The target is a bacterial protein containing a winged helix-turn-helix domain, and the sequence here may cover only that domain. The binder is a nanobody.

Target: MEKKNNDKEKLKALRQERAAYIENAREKIKTNNKLFKKIKAQIKDQAMTIPQIALEIKEPASKVLVYVSGLKKFGMAVEKEKDGDYYKYQLSSTD

Starting nanobody: DVQLQASGGGSVQAGGSLRLSCVASQNVVKTFVMGWYRQVPGSQRERVALISEHGTVLAGSVEGRFTISRDNAKNSIYLQMNNLKPEDSAVYYCRAKDYREYWGQGTQVTVSS

Predicted structure:
Amino acid sequence: MEKKNNDKEKLKALRQERAAYIENAREKIKTNNKLFKKIKAQIKDQAMTIPQIALEIKEPASKVLVYVSGLKKFGMAVEKEKDGDYYKYQLSSTD
Amino acid sequence: DVQLQASGGGSVQAGGSLRLSCVASQNVVKTFVMGWYRQVPGSQRERVALISEHGTVLAGSVEGRFTISRDNAKNSIYLQMNNLKPEDSAVYYCRAKDYREYWGQGTQVTVSS
Repeated sequence: MEKKNNDKEKLKALRQERAAYIENAREKIKTNNKLFKKIKAQIKDQAMTIPQIALEIKEPASKVLVYVSGLKKFGMAVEKEKDGDYYKYQLSSTD
Repeated sequence: DVQLQASGGGSVQAGGSLRLSCVASQNVVKTFVMGWYRQVPGSQRERVALISEHGTVLAGSVEGRFTISRDNAKNSIYLQMNNLKPEDSAVYYCRAKDYREYWGQGTQVTVSS
């Protein structure tokens, strides 16, 4: 009785913990997609520096840097000329 | 609907200074991303300076020479342009942005060598 009830309570706790984890992961993906869309819209037709993008979309520059670095890593964005100490970034052509 | 009135352009010799002003018709300067852009004929508009409640950004070509500021009480932004160069000659436009962009009429800046 105690061992079987303990196993049921343990399983219930694991299910609740997994459900919370999945919900948090879904919200992260949704938030990431929204931020990706905002950044892409800024640099689709123009090249911009990380500080310029950050100010335009009202996000921290450190956060924008992470997302733009990801775009660059997957070949979706390219570095252009420098503007002061910062490179400009623009979306790659879709070929 | 937001209307923007830019002023303060003119002619000046290289090394001179000008101050541009932009007044918005609505109380937007505090919360919108405001900025100055410039354009020479045949080219795309170039971002010169941005300002919002979170800070300012200047184009590298004007860093150390231009300063952007705002006065929320007057619903205005300003561009102080020092040590002007002939390559700064352009029509300067004020812009206000939330989810849409609003543009003022330009003001001409001409810098002679």

The site centers on a target helix bearing P51, Q52, L55 and E56, with Q46, A47, M48, K58 and G84 in loops and D83 on a strand. Both chains are numbered sequentially, without an antibody numbering scheme. Every structure and outcome below comes from computer prediction, not measurement. Each candidate is built on the working design, the best so far, and compared with it.

## Candidate 1: positions 50 and 56

In CDR2, the binder's L50 rests against target L55 and E56, while its T56 grazes L55. Mutating L to M at position 50 and T to H at position 56 would impair predicted recognition. True?

Result: Not true; predicted recognition improves, and this becomes the working design. M50 also reaches target Q52, perhaps because methionine is longer and more flexible, while H56 still only grazes L55. Target E56 trades contact with the binder's V33 for K97.

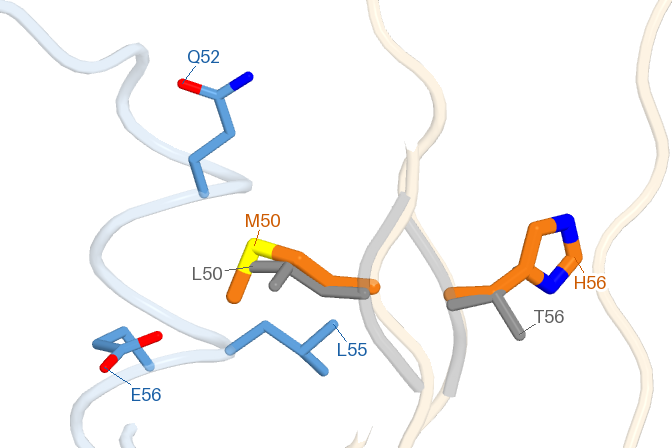
L to M at 50 and T to H at 56 near target Q52, L55 and E56, with old side chains gray, new ones orange and target residues blue. Dashes in these pictures mark polar contacts in a single prediction; the text follows the consensus of the predictions, so the two can differ.

## Candidate 2: positions 52 and 97

The binder's S52 brushes target L55, and K97 in CDR3 leans on target E56. Do S to N at position 52 and K to R at position 97 reduce predicted affinity?

Result: Yes, sharply. No reliable binding arrangement emerges, so contacts cannot explain why such conservative changes fare badly.

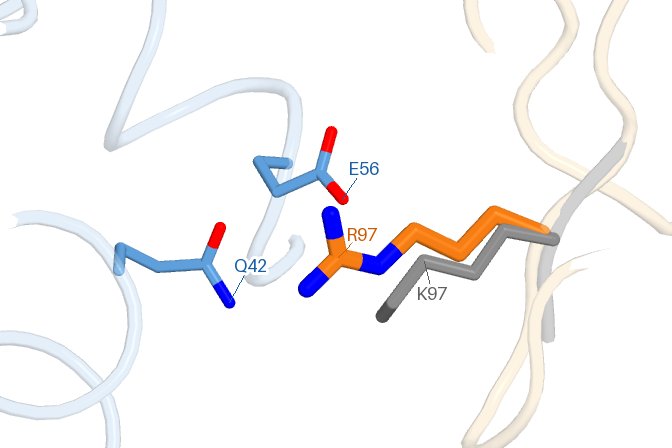
K to R at 97, overlaid on the earlier pose, with target Q42 and E56.

## Candidate 3: positions 52, 55 and 57

The binder's S52 and G55 skim target L55, while V57 sits against P51 and L55. Would S to D at position 52, G to I at position 55 and V to F at position 57 give the target a stronger predicted partner?

Result: No, a much weaker one, with no dependable placement. The added bulk may crowd CDR2 against the helix.

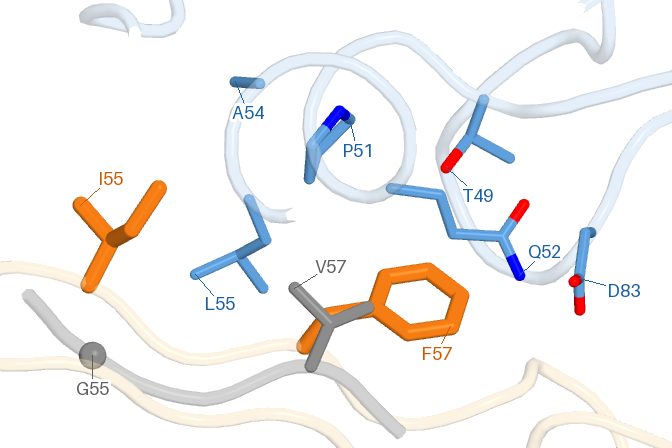
V to F at 57 and G to I at 55 near target P51, Q52 and L55.

## Candidate 4: positions 32, 33 and 57

In CDR1, F32 has no lasting target contact and V33 touches target K58; V57 covers target P51 and L55. How do F to Y at position 32, V to I at position 33 and V to T at position 57 compare with the working design?

Result: They probably underperform it. Y32 stays uninvolved, I33 adds target E56, and T57 keeps valine's partners. A hydroxyl may suit that nonpolar patch poorly, though the mutation is not isolated.

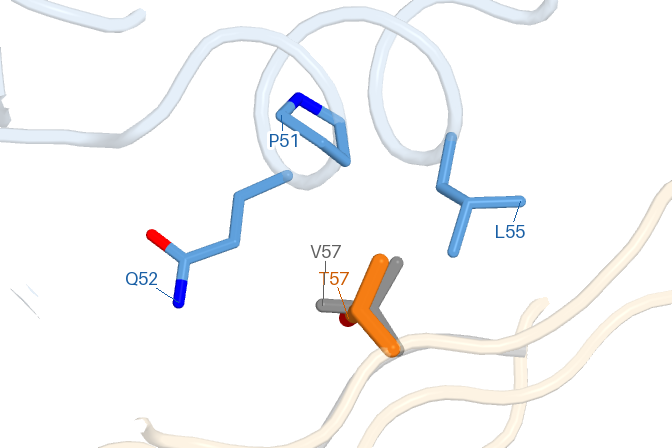
V to T at 57 beside target P51, Q52 and L55.

## Candidate 5: positions 57 and 95

Besides V57 on target P51 and L55, the binder has R95 in CDR3, salt-bridged to target E56. Would V to A at position 57 and R to H at position 95 leave predicted binding unaffected?

Result: No, predicted binding drops steeply, and the placement becomes uncertain. Alanine offers less nonpolar surface, and histidine, shorter and mostly neutral, is unlikely to preserve the bridge.

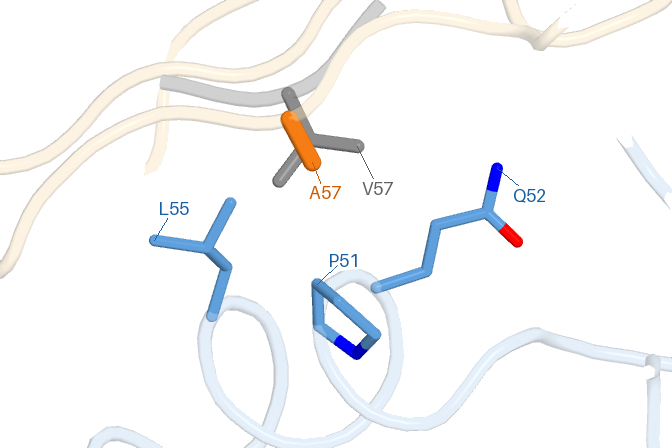
V to A at 57 beside target P51, Q52 and L55.

## Candidate 6: positions 32, 97 and 99

The binder's K97 touches target E56, while F32 and Y99 have no steady partners. Mutating F to A at position 32, K to R at position 97 and Y to K at position 99 would impair predicted recognition. True?

Result: Not true; predicted recognition improves, and all three carry forward. R97 salt-bridges to target E56 and hydrogen-bonds to its backbone, V33 regains E56, and A32 and K99 stay uninvolved. Arginine's broad charged tip is a plausible reason, but the same mutation fared badly in candidate 2, so context matters.

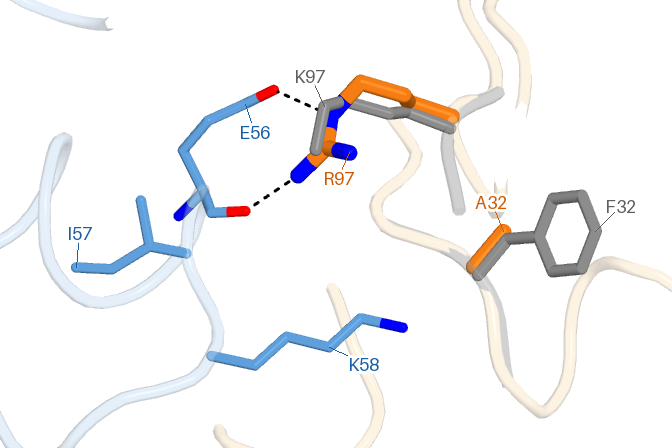
K to R at 97 and F to A at 32, with target E56, I57 and K58.

## Candidate 7: positions 33, 52 and 59

The binder's V33 now rests on target E56, S52 rests on L55, and A59 grazes D83. Do V to T at position 33, S to G at position 52 and A to P at position 59 reduce predicted affinity?

Result: Yes, greatly, leaving no trustworthy pose. Glycine removes a contacting side chain and proline restricts the backbone, so CDR2 may change shape.

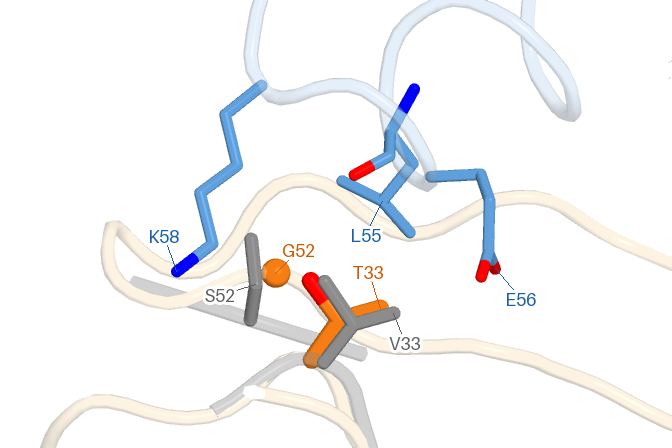
V to T at 33 and S to G at 52, overlaid on the earlier pose, with target L55, E56 and K58.

## Candidate 8: positions 52 and 54

The binder's S52 lies against target L55, which H54 only brushes. Would S to N at position 52 and H to F at position 54 make a stronger predicted partner?

Result: No, a far weaker one. Without a credible arrangement, the cause is unclear.

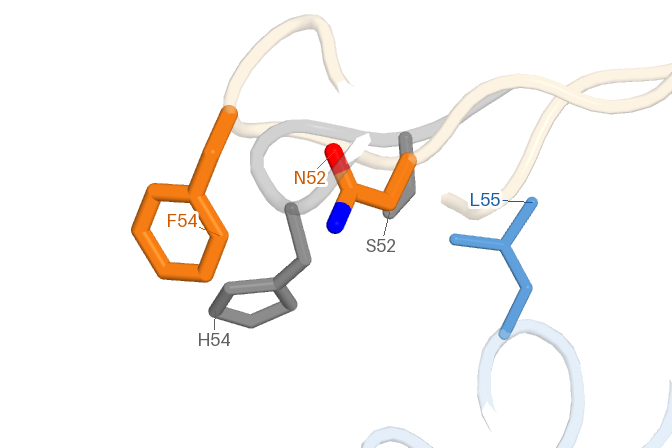
H to F at 54 and S to N at 52, overlaid on the earlier pose, with target L55.

## Candidate 9: positions 51, 55 and 59

The binder's I51 and G55 skim target L55, and A59 skims D83. How do I to S at position 51, G to L at position 55 and A to E at position 59 compare with the working design?

Result: They probably underperform it badly. The nanobody docks differently: its new leucine meets target Y21 and N24 and makes a backbone hydrogen bond with E17, while S51 and E59 find no steady partners. A reshaped CDR2 may no longer fit the original site.

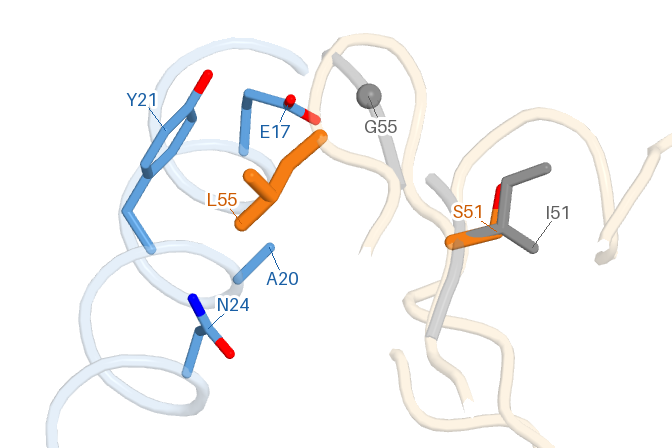
G to L at 55 and I to S at 51, with the old binder overlaid on the new pose near target E17, A20, Y21 and N24.

## Candidate 10: positions 52 and 55

The binder's S52 presses on target L55, and G55 touches it lightly. Would S to D at position 52 and G to S at position 55 leave predicted binding unaffected?

Result: No, predicted binding drops. Both positions keep their contacts, while V33 shifts from target E56 to L55. Aspartate's charge may sit poorly beside a leucine and near the acidic E56.

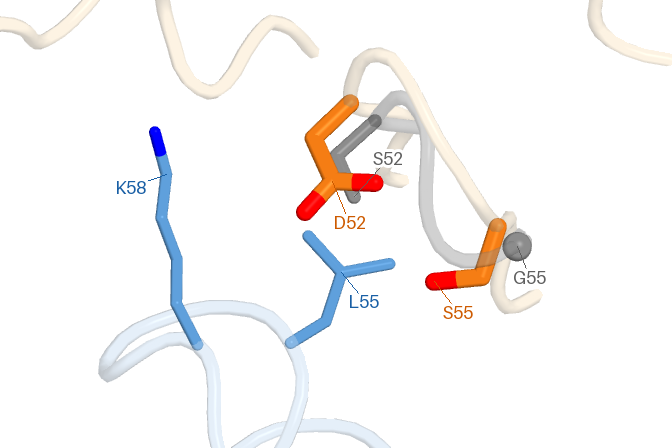
S to D at 52 and G to S at 55, with target L55 and K58.

## Candidate 11: positions 50, 52 and 57

The binder's M50 spans target Q52, L55 and E56, S52 meets L55, and V57 meets P51. Mutating M to I at position 50, S to A at position 52 and V to T at position 57 would impair predicted recognition. True?

Result: True, predicted recognition suffers. I50 loses target E56 and A52 hardly reaches L55, although T57 adds Q52 and L55. Shorter side chains at 50 and 52 may cover the helix less well.

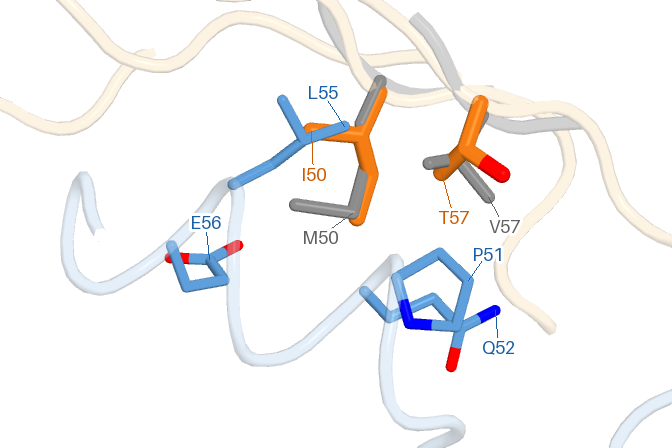
M to I at 50 and V to T at 57, with target P51, Q52, L55 and E56.

## Candidate 12: positions 51, 52 and 97

The binder's I51 grazes target L55, S52 rests on it, and R97 grips E56. Do I to H at position 51, S to D at position 52 and R to Y at position 97 reduce predicted affinity?

Result: Yes, severely, and no convincing pose remains. Trading a positive charge for a neutral ring while adding a negative one probably works against target E56.

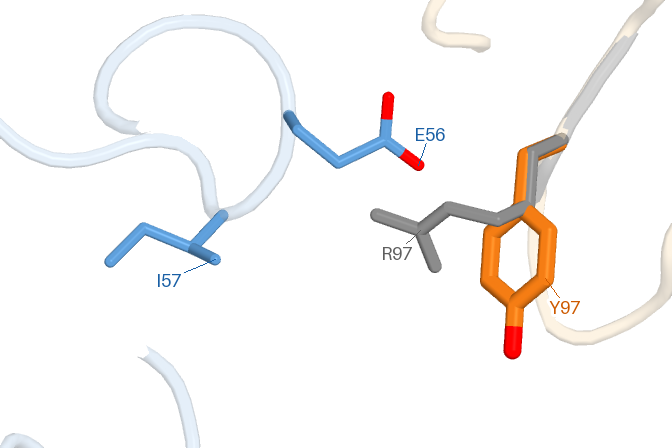
R to Y at 97, overlaid on the earlier pose, with target E56 and I57.

## Candidate 13: positions 33, 52 and 56

The binder's V33 contacts target E56, S52 contacts L55, and H56 brushes L55. Would V to I at position 33, S to Q at position 52 and H to L at position 56 make a stronger predicted partner?

Result: No, a much weaker one that cannot be placed reliably. Larger residues at 33 and 52 may crowd the helix.

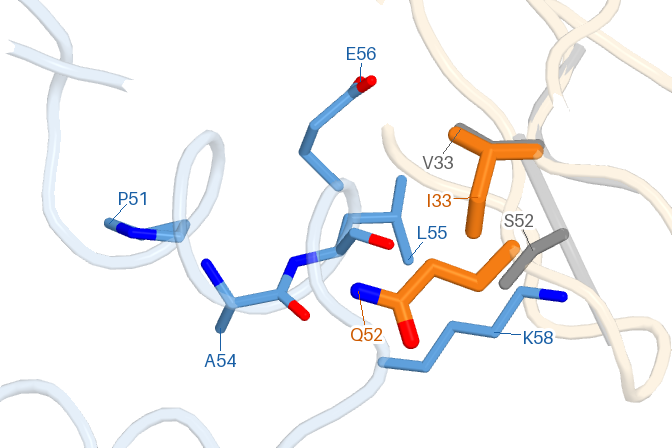
V to I at 33 and S to Q at 52, overlaid on the earlier pose, near target L55, E56 and K58.

## Candidate 14: positions 54 and 58

The binder's H54 skims target L55, and its L58 has no lasting contact. How do H to F at position 54 and L to Y at position 58 compare with the working design?

Result: They probably match it, and neither is kept. F54 settles against target K58 to no evident benefit, and Y58 finds no steady partner.

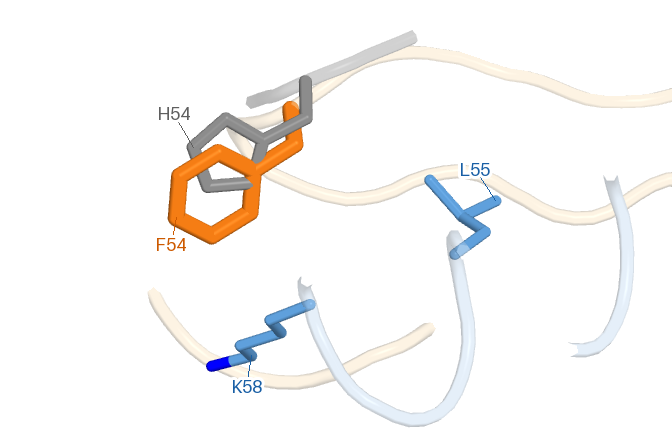
H to F at 54, with target L55 and K58.

## Candidate 15: positions 52, 57 and 97

The binder's S52 touches target L55, V57 touches P51, and R97 bonds to E56. Would S to L at position 52, V to D at position 57 and R to P at position 97 leave predicted binding unaffected?

Result: No, predicted binding plunges, with no dependable pose. Proline cannot form a salt bridge, and aspartate probably suits the nonpolar P51 poorly.

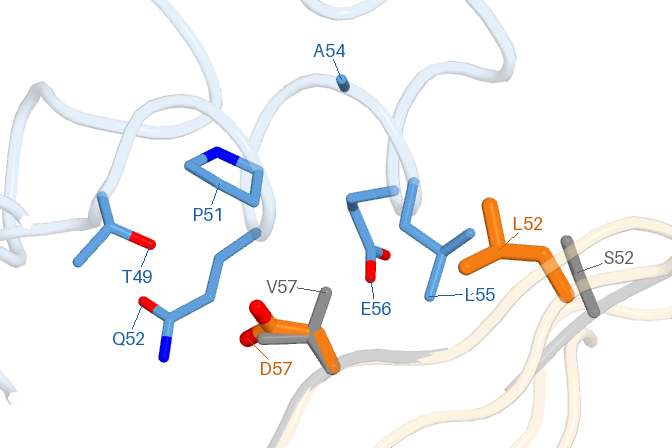
V to D at 57 and S to L at 52, overlaid on the earlier pose, near target P51, L55 and E56.

## Candidate 16: positions 52 and 58

The binder's S52 rests on target L55, while its L58 has no steady partner. Mutating S to N at position 52 and L to Y at position 58 would impair predicted recognition. True?

Result: Not true; predicted recognition improves, and both join the working design. N52 keeps the contact and hydrogen-bonds to target L55's backbone, while the binder's E53 gains a salt bridge to target K58. Y58 stays uninvolved. The amide may help position the loop, but N52 fared badly in candidates 2 and 8, so any benefit seems to depend on its companions.

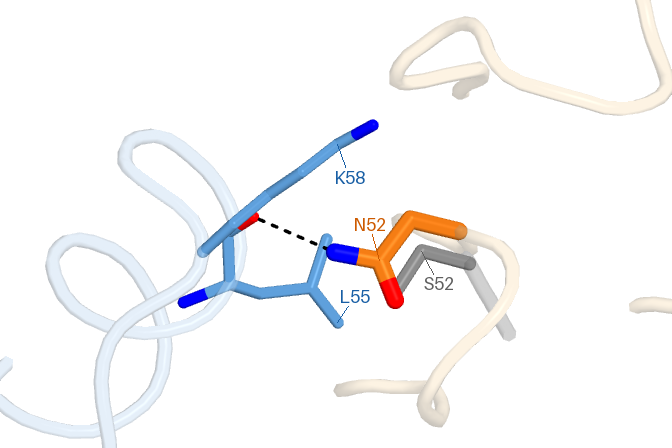
S to N at 52, with target L55 and K58.

## Candidate 17: positions 54 and 56

The binder's H54 grazes target K58, and H56 grazes L55. Do H to F at position 54 and H to T at position 56 reduce predicted affinity?

Result: No, they leave it about as it is, and the working design stands. F54 again lies against target K58, and T56 still only brushes L55. Both positions appear peripheral.

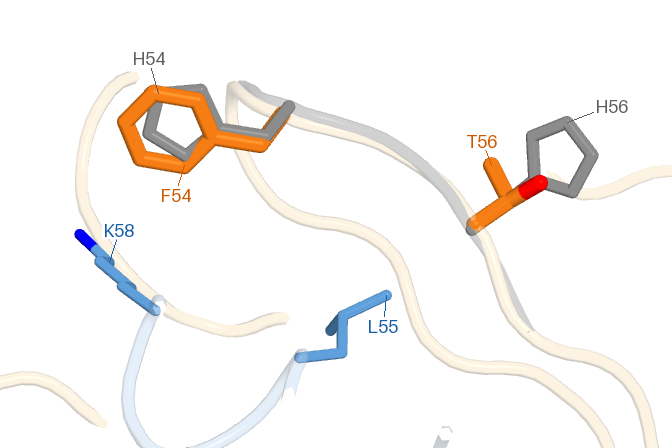
H to F at 54 and H to T at 56, with target L55 and K58.

## Candidate 18: positions 52 and 53

The binder's N52 hydrogen-bonds to target L55's backbone, and E53 salt-bridges to K58. Would N to H at position 52 and E to D at position 53 make a stronger predicted partner?

Result: No, a far weaker one. H52 touches target L55 and K58 but loses the hydrogen bond, D53 has no steady contact, and V33 picks up K58. Aspartate may be too short for the bridge, or histidine may displace it.

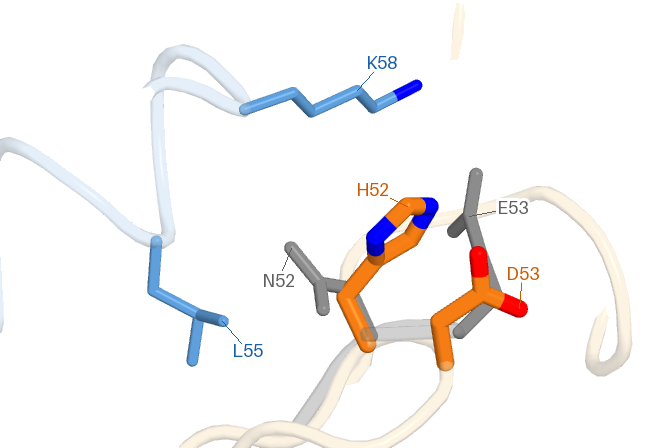
N to H at 52 and E to D at 53, with target L55 and K58.

## What the target wants

The best design is candidate 16, which also carries the mutations of candidates 1 and 6. It is predicted to bind far better than the starting nanobody, with moderate confidence in its interface.

Final nanobody: DVQLQASGGGSVQAGGSLRLSCVASQNVVKTAVMGWYRQVPGSQRERVAMINEHGHVYAGSVEGRFTISRDNAKNSIYLQMNNLKPEDSAVYYCRARDKREYWGQGTQVTVSS

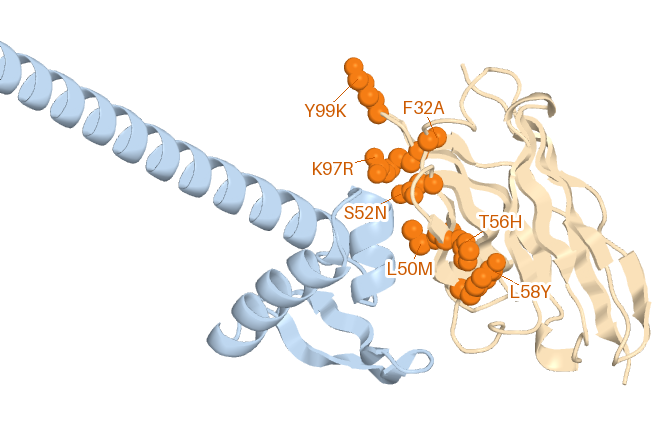
The final complex, with the target pale blue, the binder pale orange and side chains that differ from the start as orange spheres.

The predictions favor long, charged side chains facing the target's charges: binder R95 and R97 at E56, and binder E53 at K58. Along the helix, they favor a flexible methionine at binder position 50 across target Q52, L55 and E56, a compact valine at 57 on P51 and L55, and a valine at 33 against E56. Asparagine at 52 can bond to target L55's backbone, given the right surroundings. The binder's T31, R47 and G60 retain hydrogen bonds to target K58, Q46 and D83, respectively, though none was varied.

Binder positions 54 and 56 seem to tolerate some change. The predictions disfavor removing either CDR3 arginine, shortening E53, replacing V57 or G55, and putting aspartate or anything bulkier than asparagine at 52. Since mutations always came in groups, these preferences are inferences about combinations.